Substitutions in a nanobody against a Nostoc WD40 repeat protein

The target is a WD40 repeat domain-containing protein from an unclassified Nostoc, possibly just one domain of it: MWDSIESLAISPDGKILICGNYDGTIKLWSLEQGKLLHTWRDGSSSVLGLALSRDGKTLASSNEDSTIHIWQFK

The starting binder is this nanobody, numbered sequentially along its chain: QVQLVESGGGLVQAGASLRLSCAASGSGLSSGNVVMGWYRQAPGKQRELVAAITFQRGRSNYADSVKGRFTISRDRAKNMVYLQMNSLKPEDTAVYYCNFRLFEGDEVEESWGQGTQVTVSS

A model of the two together, with the target as the first chain:
């Protein structure tokens, strides 16, 4: 009902947790700092799956509305 | 606050299996923003993430070194998290810690267990 974590991916170095949320946002958390780093809107439906490439630069999301998004990090 | 108690560690031969358990108690466990997990720390090494699970939804992720061998799971009714460790290798030798994180606003509330030793002999 409220915003909730529906999916997760972990950066290759284990220091960043990427959370896909019920409200359609993706959040990046620093596990070392215990702080939110970034939030962006993936879409309007729940982010049900996340897959991060081995180099940590490409994130694929899958959504409740059957869309898939590809995000690139620098 | 959440308290965590690990159990299930021990000494085993390579190729064997172990199942670790983590009993959680306290407030916040019903939140949809809880991620629980297992970390490990070998002598002289930094603590590293092994596996994590979204407590309410049961979605999991693993370190590459354990994929296909370890399975994280949870029991919401009993407030338990488990780590099934199969095909154990000497390099899996470490103290294993249960971790609780509650993600609220822009901050994380975190708790750790006392740790349980896993030793894998060749």
């Amino acid at each position: 009902m409220w915003d909730s974590i529906e999916s997760l991916a972990i950066s290759p170095d284990g220091k960043i947790l990427i959370c896909g949320n019920y409200d359609g946002t993706i959040k990046l958390w620093s596990l070392e700092q215990g702080k939110l780093l970034h939030t962006w809107r993936d879409g309007s439906s729940s982010v049900l799956g996340l897959a991060l490439s081995r180099d940590g630069k490409t994130l694929a999301s899958s959504n409740e509305d059957s869309t898939i998004h590809i995000w690139q990090f620098k | 606050q959440v308290q965590l108690v690990e159990s299930g560690g021990g000494l085993v031969q390579a190729g064997a299996s172990l199942r670790l358990s983590c009993a959680a108690s306290g407030s916040g466990l019903s939140s949809g923003n809880v991620v629980m997990g297992w970390y490990r720390q070998a002598p002289g090494k930094q603590r590293e993430l092994v596996a994590a699970i979204t407590f309410q939804r049961g979605r999991s992720n693993y370190a590459d070194s354990v994929k296909g061998r370890f399975t994280i799971s949870r029991d919401r009714a009993k407030n338990m998290v488990y780590l099934q460790m199969n095909s154990l290798k000497p390099e899996d030798t470490a103290v294993y810690y249960c971790n609780f994180r509650l993600f609220e606003g822009d901050e994380v509330e975190e708790s750790w267990g006392q740790g349980t030793q896993v030793t894998v002999s060749s």

Every structure and every effect on binding described here is a computed prediction, not a measurement.

1. Problem. The starting binder is the first incumbent, or best design so far. Its CDR1 residues G32 and N33 hydrogen-bond to the backbone of target I5, and N33 also to that of D3. Its I53 (CDR2) grazes target L8, and R101 (CDR3) rests against target L31. Suppose G32→M, N33→L, I53→M and R101→Y were present. Would the predicted binding be poorer? Solution. Yes, far poorer, so the incumbent stays. Binder M32 and M53 make no lasting contact, L33 meets target W2, and Y101 touches target L17 and L31. Losing the CDR1 hydrogen bonds may contribute, but no one substitution can be blamed.

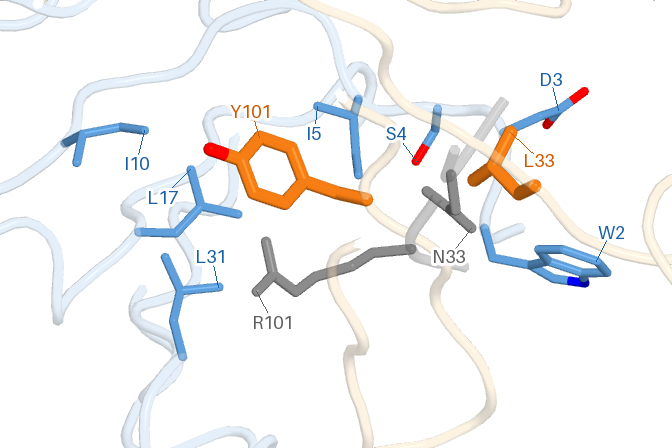
N33→L and R101→Y near target W2, I5, L17 and L31, with old side chains gray, new ones orange and target residues blue. Dashes in these pictures mark polar contacts in a single prediction; the description keeps to bonds found in a majority of the models.

2. Problem. Binder G32 shares a backbone hydrogen bond with target I5. Can you say whether, after G32→W, the binder is predicted to attach better? Solution. No, it attaches less well in the model. W32 keeps the bond and adds contact with target M1 and S4, so the contacts do not explain the decline. Perhaps the loop benefits from glycine's flexibility.

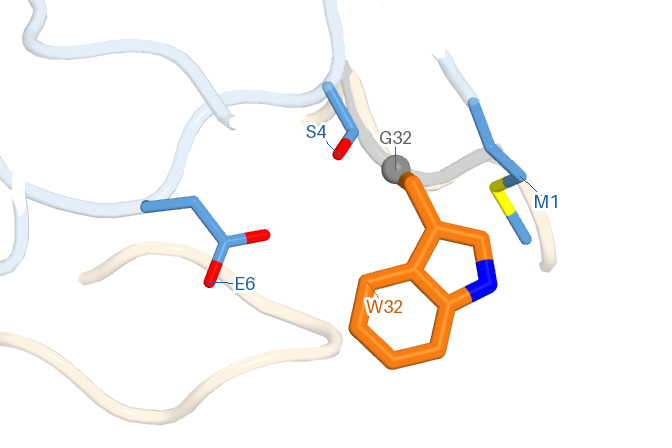
G32→W with target M1, S4 and E6.

3. Problem. In CDR3, binder D106 touches target L36 and pairs with its backbone. V108 pairs likewise with target G34 and lies against W29. Would you expect D106→E with V108→I to help the binder engage the target? Solution. Yes, it should help, and this variant becomes the incumbent. Both residues keep the same partners and backbone bonds. Isoleucine's extra carbon may fill the space beside target W29 better, though this variant cannot separate the two substitutions.

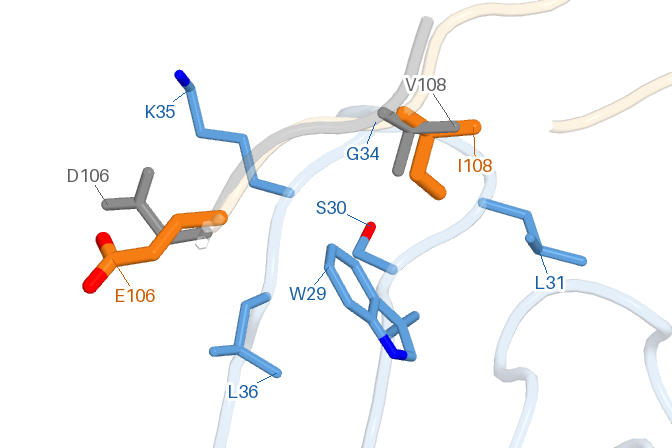
V108→I and D106→E with target W29, G34, K35 and L36.

4. Problem. Binder T54, in CDR2, sits against target I5 and L8. Suppose T54→F were present. Would the predicted binding be poorer? Solution. Yes, much poorer. F54 spreads across target I5, E6, S7 and L8, while binder G32 loses its backbone bond to I5. The rigid ring is probably too bulky for this spot, despite touching more of the target.

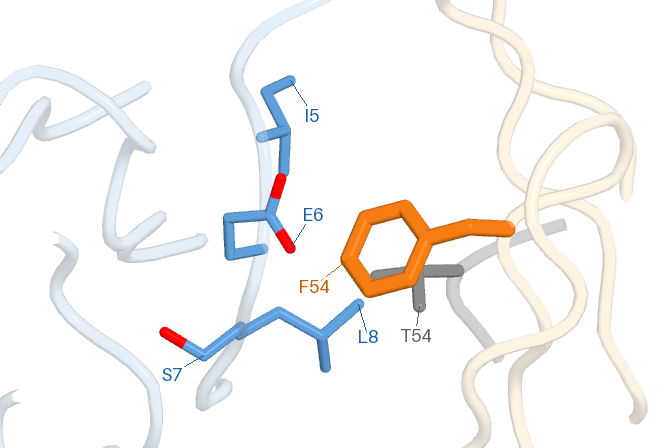
T54→F with target I5, E6, S7 and L8.

5. Problem. Binder T54 still contacts target I5 and L8. Can you say whether T54→L improves the predicted attachment? Solution. No, it is about as before, and the incumbent stays. L54 reaches the same target residues as phenylalanine, and binder R57 lies less closely against target E6. The smaller, more adaptable leucine seems to fit, without a net gain.

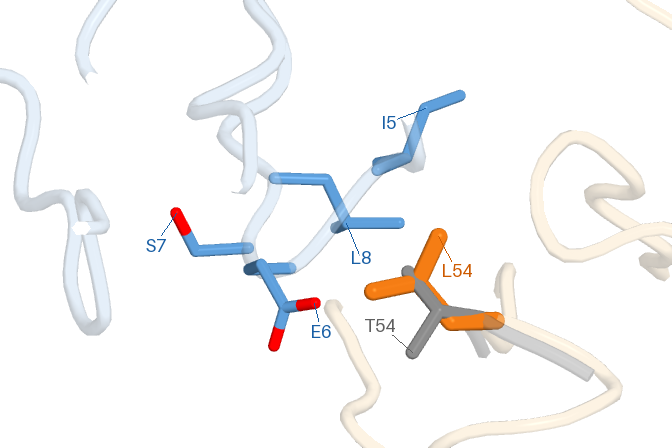
T54→L with target I5, E6, S7 and L8.

6. Problem. In the incumbent, binder N33 leans on target I5, and G105 in CDR3 only brushes target W29 and L36. Would you expect N33→M with G105→L to help engagement? Solution. No, it should hinder engagement greatly. M33 extends over target D3, S4 and I5, while L105 remains at the fringe. These contacts offer no explanation. Glycine may let CDR3 turn in a way that leucine resists, but neither substitution is tested alone.

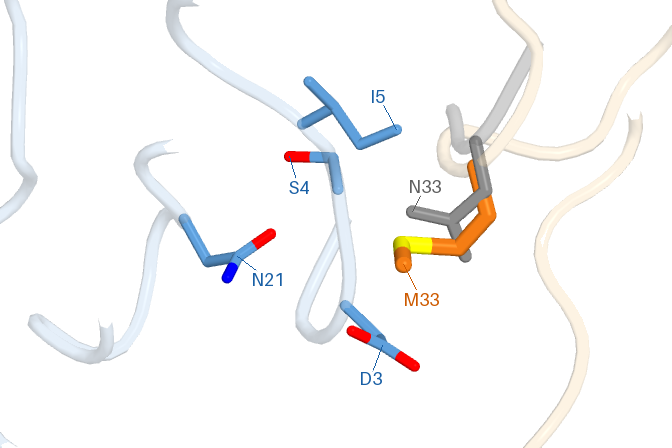
N33→M with target D3, S4, I5 and N21.

7. Problem. Binder G28, in CDR1, has no lasting contact with the target. Suppose G28→S were present. Would the predicted binding be poorer? Solution. No, about as good as before, and the incumbent stays. Serine also stays clear of the target, so its small polar side chain probably has little to affect.

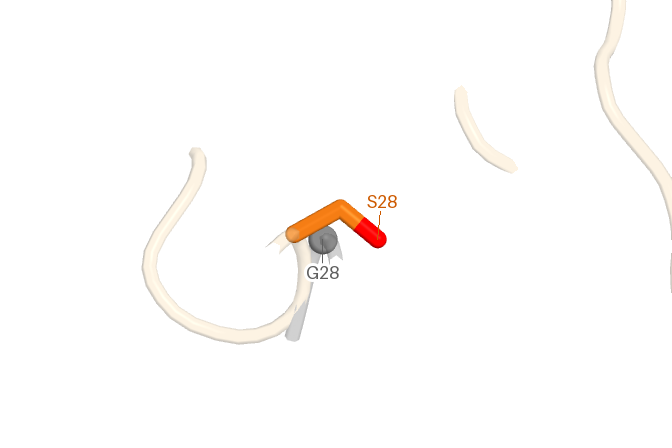
G28→S, with no target residue near enough to draw.

8. Problem. Binder T54 touches target I5 and L8, while nearby Q56 has no regular partner on the target. Can you say whether T54→L with Q56→G improves the predicted attachment? Solution. No, it is about as before. L54 covers target I5 through L8, and G56 stays out of the interface. Since leucine alone is also neutral, the glutamine side chain appears dispensable.

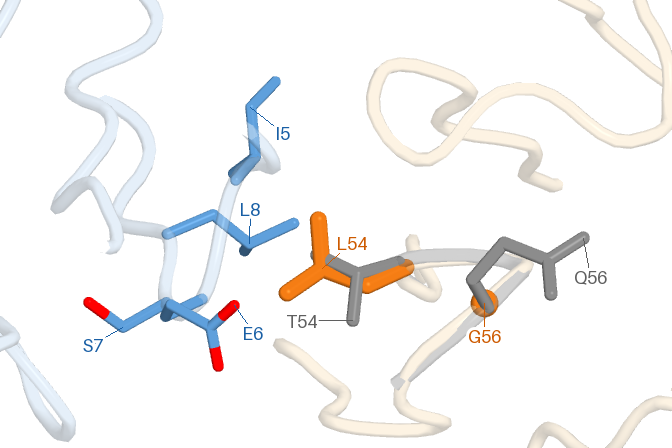
T54→L and Q56→G with target I5, E6, S7 and L8.

9. Problem. In CDR2, binder R57 forms a salt bridge with target E6, and R59 hydrogen-bonds to the backbone of target L48. In CDR3, F103 nestles among target I5, L17, W29 and L31, and I108 meets target W29 and G34. Would you expect R57→K, R59→I, F103→S and I108→T to help engagement? Solution. No, they should hinder it severely. K57 preserves the salt bridge, but I59 touches target E6 and gives up the L48 bond. S103 retains only W29, which T108 scarcely reaches. The backbone bonds to target G34 and L36 vanish, and the binder's framework picks up new contacts, suggesting a shifted pose. Putting small polar residues against a hydrophobic surface is a plausible cause, though not an isolated one.

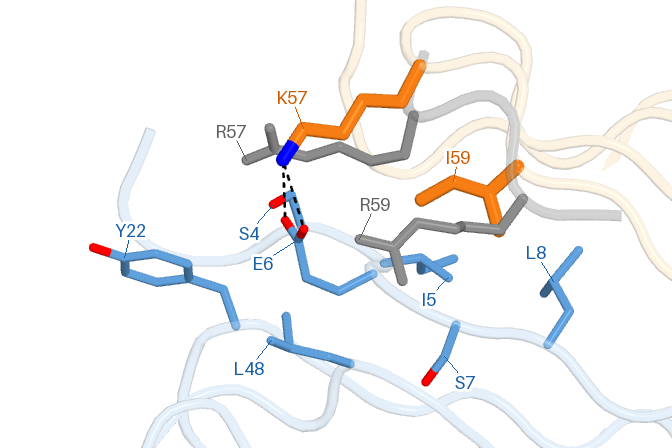
R59→I and R57→K with target E6, S7, L8 and L48.

10. Problem. Binder V35, in CDR1, contacts target L8, and R57 pairs its charge with target E6. Suppose V35→G and R57→L were present. Would the predicted binding be poorer? Solution. Yes, far poorer, with no reliable placement on the target from which to read contacts. Glycine removes a hydrophobic side chain and leucine cannot form a salt bridge, so either or both could be responsible.

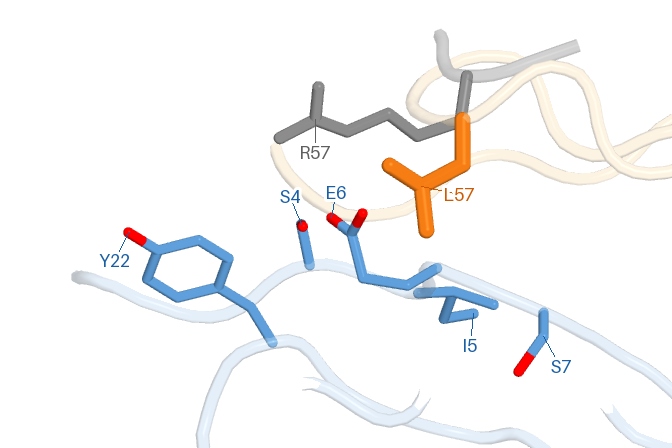
R57→L, laid onto the earlier design's pose, with target I5, E6, S7 and Y22.

11. Problem. Binder R101 rests against target L31. Can you say whether R101→G improves the predicted attachment? Solution. Yes, the binder attaches better in the model, and this variant becomes the incumbent. G101 itself makes no lasting contact, but binder V35 now reaches target L17, and N61 hydrogen-bonds to the backbone of target L8. Removing a long, charged side chain from beside a hydrophobic patch probably lets its neighbours settle closer.

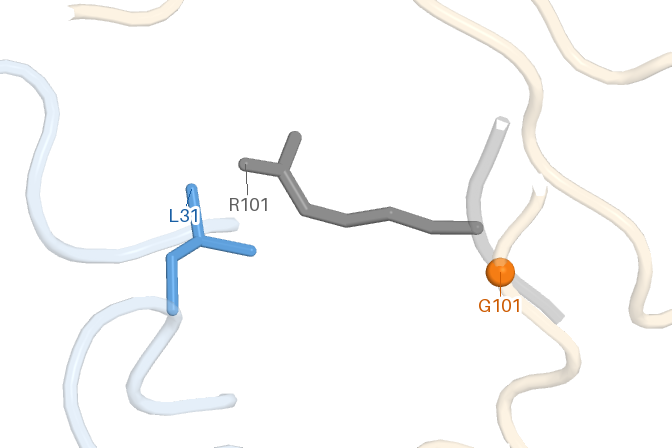
R101→G with target L31.

12. Problem. In the new incumbent, binder G28 still lies away from the target. Would you expect G28→S to help engagement here? Solution. No, predicted engagement seems unaffected, and glycine stays. S28 finds no partner, which again suggests that this position lies outside the interface.

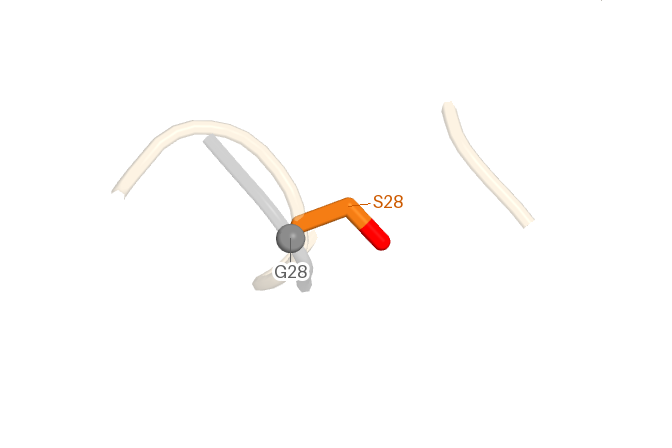
G28→S, with no target residue within drawing range.

13. Problem. Binder T54 contacts target I5 and L8, and E109 in CDR3 has no persistent contact. Suppose T54→L and E109→R were present. Would the predicted binding be poorer? Solution. No, about as good as before, and the incumbent stays. L54 adds target E6 and S7, while binder V35 slips from target L8 and R57 loosens against E6, so gains and losses may cancel. R109 stays off the target, which is probably why the charge reversal is tolerated.

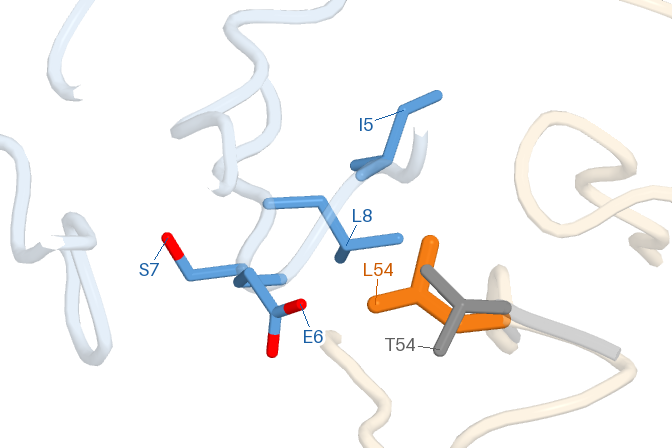
T54→L with target I5, E6, S7 and L8.

14. Problem. Binder N33 hydrogen-bonds to the backbone of target D3 and I5, and R59 to that of target L48. I53 grazes target L8, and F103 sits among target I5, L17, W29 and L31. Can you say whether N33→L, I53→H, R59→Y and F103→Y improve the predicted attachment? Solution. No, it is far worse, and no dependable complex emerges. Leucine cannot make asparagine's side-chain hydrogen bonds, and tyrosine at 103 would bring a hydroxyl into hydrophobic surroundings. These are only candidate causes among four simultaneous changes.

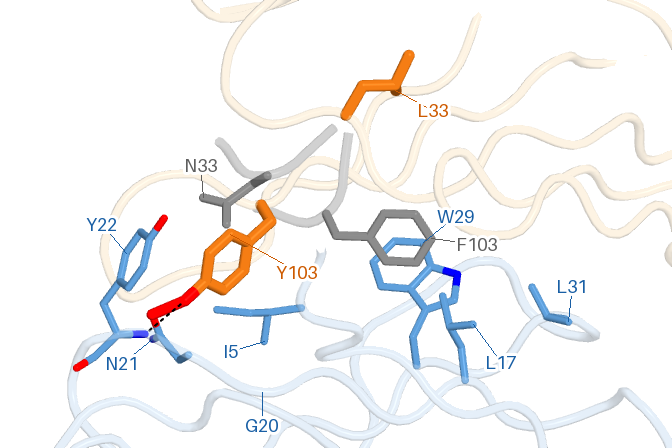
F103→Y and N33→L with target I5, L17, W29 and L31.

15. Problem. Binder T54 lies against target I5 and L8. Would you expect T54→R to help engagement? Solution. No, it should hinder engagement greatly. R54 touches target I5 and bonds to its backbone, but leaves L8. Binder N33 loses its bond to target D3 and its close contact with I5, and V35 loses target L17. As with phenylalanine, a large side chain here seems to disturb CDR1, and a charge probably suits the hydrophobic neighbours poorly.

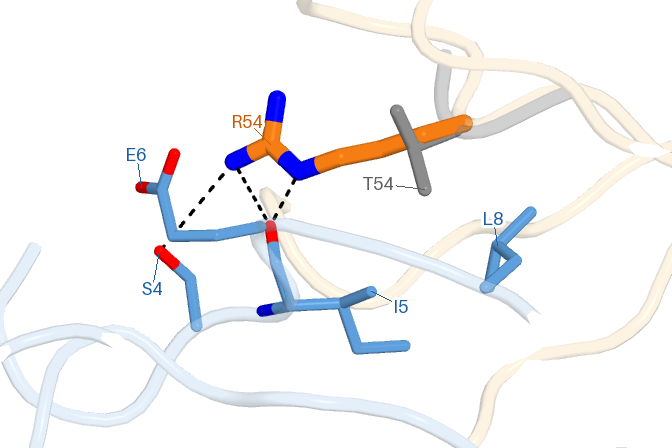
T54→R with target S4, I5, E6 and L8.

16. Problem. Binder N61, in CDR2, touches target L8 and I10 and hydrogen-bonds to the L8 backbone. T54 contacts target I5 and L8, while M36 and E110 have no lasting contacts. Suppose M36→I, T54→L, N61→V and E110→N were present. Would the predicted binding be poorer? Solution. No, better, and all four pass into the new incumbent. V61 lies along target L8, A9 and I10, L54 meets target I5 and E6, and I36 and N110 stay off the target. The gain comes despite losing the bond at 61, binder G32's bond to target I5 and V35's contact with target L8. Valine plausibly suits this hydrophobic strand, but no variant isolates it.

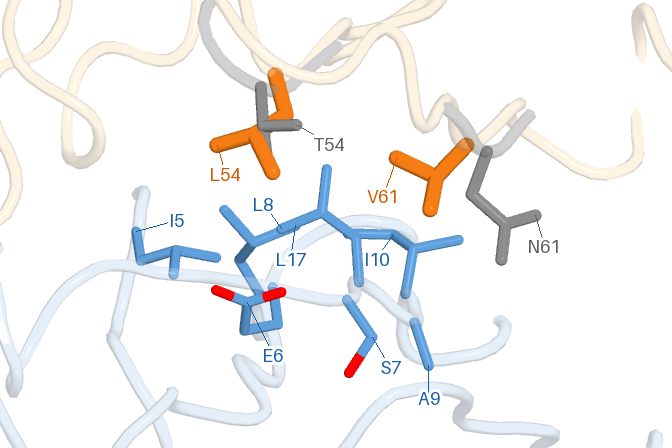
N61→V and T54→L with target I5, E6, L8, A9 and I10.

17. Problem. Binder E106 touches target L36 and pairs with its backbone. Can you say whether E106→D improves the predicted attachment? Solution. No, it is about as before, so glutamate stays. Aspartate makes the same contacts, as suits a bond that runs through the main chain. This hints that V108→I supplied the gain in variant 3, although the surrounding sequence has since changed.

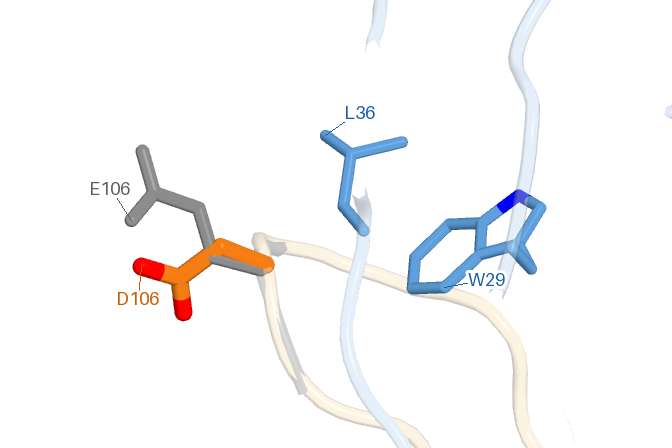
E106→D with target W29 and L36.

18. Problem. Binder N33 touches and hydrogen-bonds to target I5, and V35 contacts target L17. F103 lies among target I5, L17, W29 and L31, and G105 brushes target W29 and L36. Would you expect N33→P, V35→I, F103→E and G105→K to help engagement? Solution. No, they should hinder it severely, and the binder's position becomes too uncertain to interpret. Burying glutamate among hydrophobic residues would be costly, and proline or the loss of glycine could distort the loops. Their separate shares are unknown.

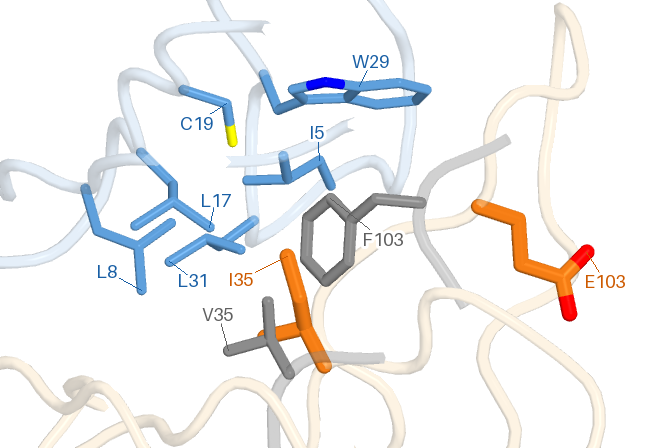
F103→E and V35→I with target I5, L8, L17, W29 and L31.

19. Problem. Binder N33 contacts target I5 and bonds to its backbone, while E104 in CDR3 only skims target W29. Suppose N33→Y and E104→K were present. Would the predicted binding be poorer? Solution. No, about as good as before, and the incumbent stays. Y33 lies against target M1, D3 and S4 and hydrogen-bonds to D3, while K104 remains peripheral. Binder G32 regains its bond to target I5, and L54 reaches target L8. The new contacts may offset those lost, so asparagine does not appear indispensable at 33.

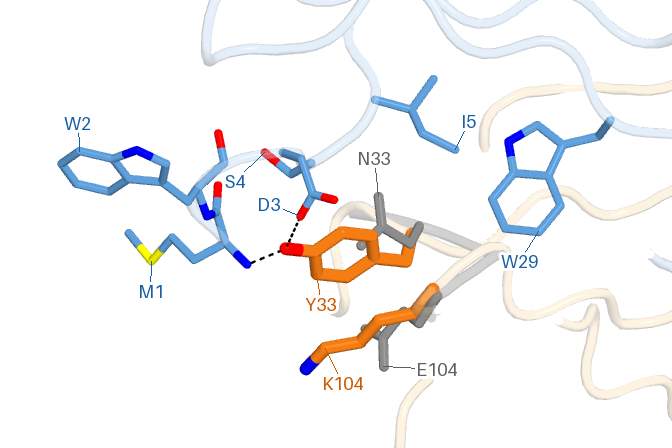
N33→Y and E104→K with target M1, D3, S4, I5 and W29.

The best design overall is variant 16, which carries M36→I, T54→L, N61→V, R101→G, D106→E, V108→I and E110→N. It is predicted to bind far better than the starting design, and its interface is modelled with confidence. Its sequence is: QVQLVESGGGLVQAGASLRLSCAASGSGLSSGNVVIGWYRQAPGKQRELVAAILFQRGRSVYADSVKGRFTISRDRAKNMVYLQMNSLKPEDTAVYYCNFGLFEGEEIENSWGQGTQVTVSS

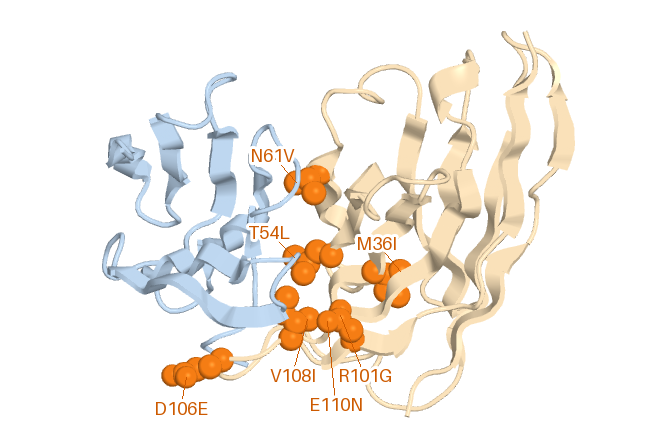
The whole final complex, with the target pale blue, the binder pale orange and side chains that differ from the start as orange spheres.

The predictions favor a binder that covers the target's hydrophobic surface with well-fitted nonpolar side chains. Binder F103 sits among target I5, L17, W29 and L31, and I108 adjoins it against W29 and L31. Binder V61 follows target L8 to I10, V35 meets target L17, and framework L49 touches target I10 and L31. At binder position 54, beside target I5, either threonine or leucine serves, while glycine is preferred to arginine at 101.

Polar contacts frame this surface. Binder residues 106 and 108 pair with the backbone of target L36 and G34, and either acidic residue works at 106. Binder R57 supplies a positive charge for target E6, R59 bonds to the backbone of target E6 and L48, and N33 bonds to that of target I5. Binder positions 28, 56, 104 and 109 tolerate the substitutions tried.

The clearest things to avoid are phenylalanine or arginine at binder position 54 and tryptophan at 32. Every variant replacing F103, V35, G105, R57 or R59 is also predicted to be far worse, but each carries other substitutions, so keeping these residues is a precaution. Throughout, the predictions favor a side chain that fits its place over one that merely touches more of the target.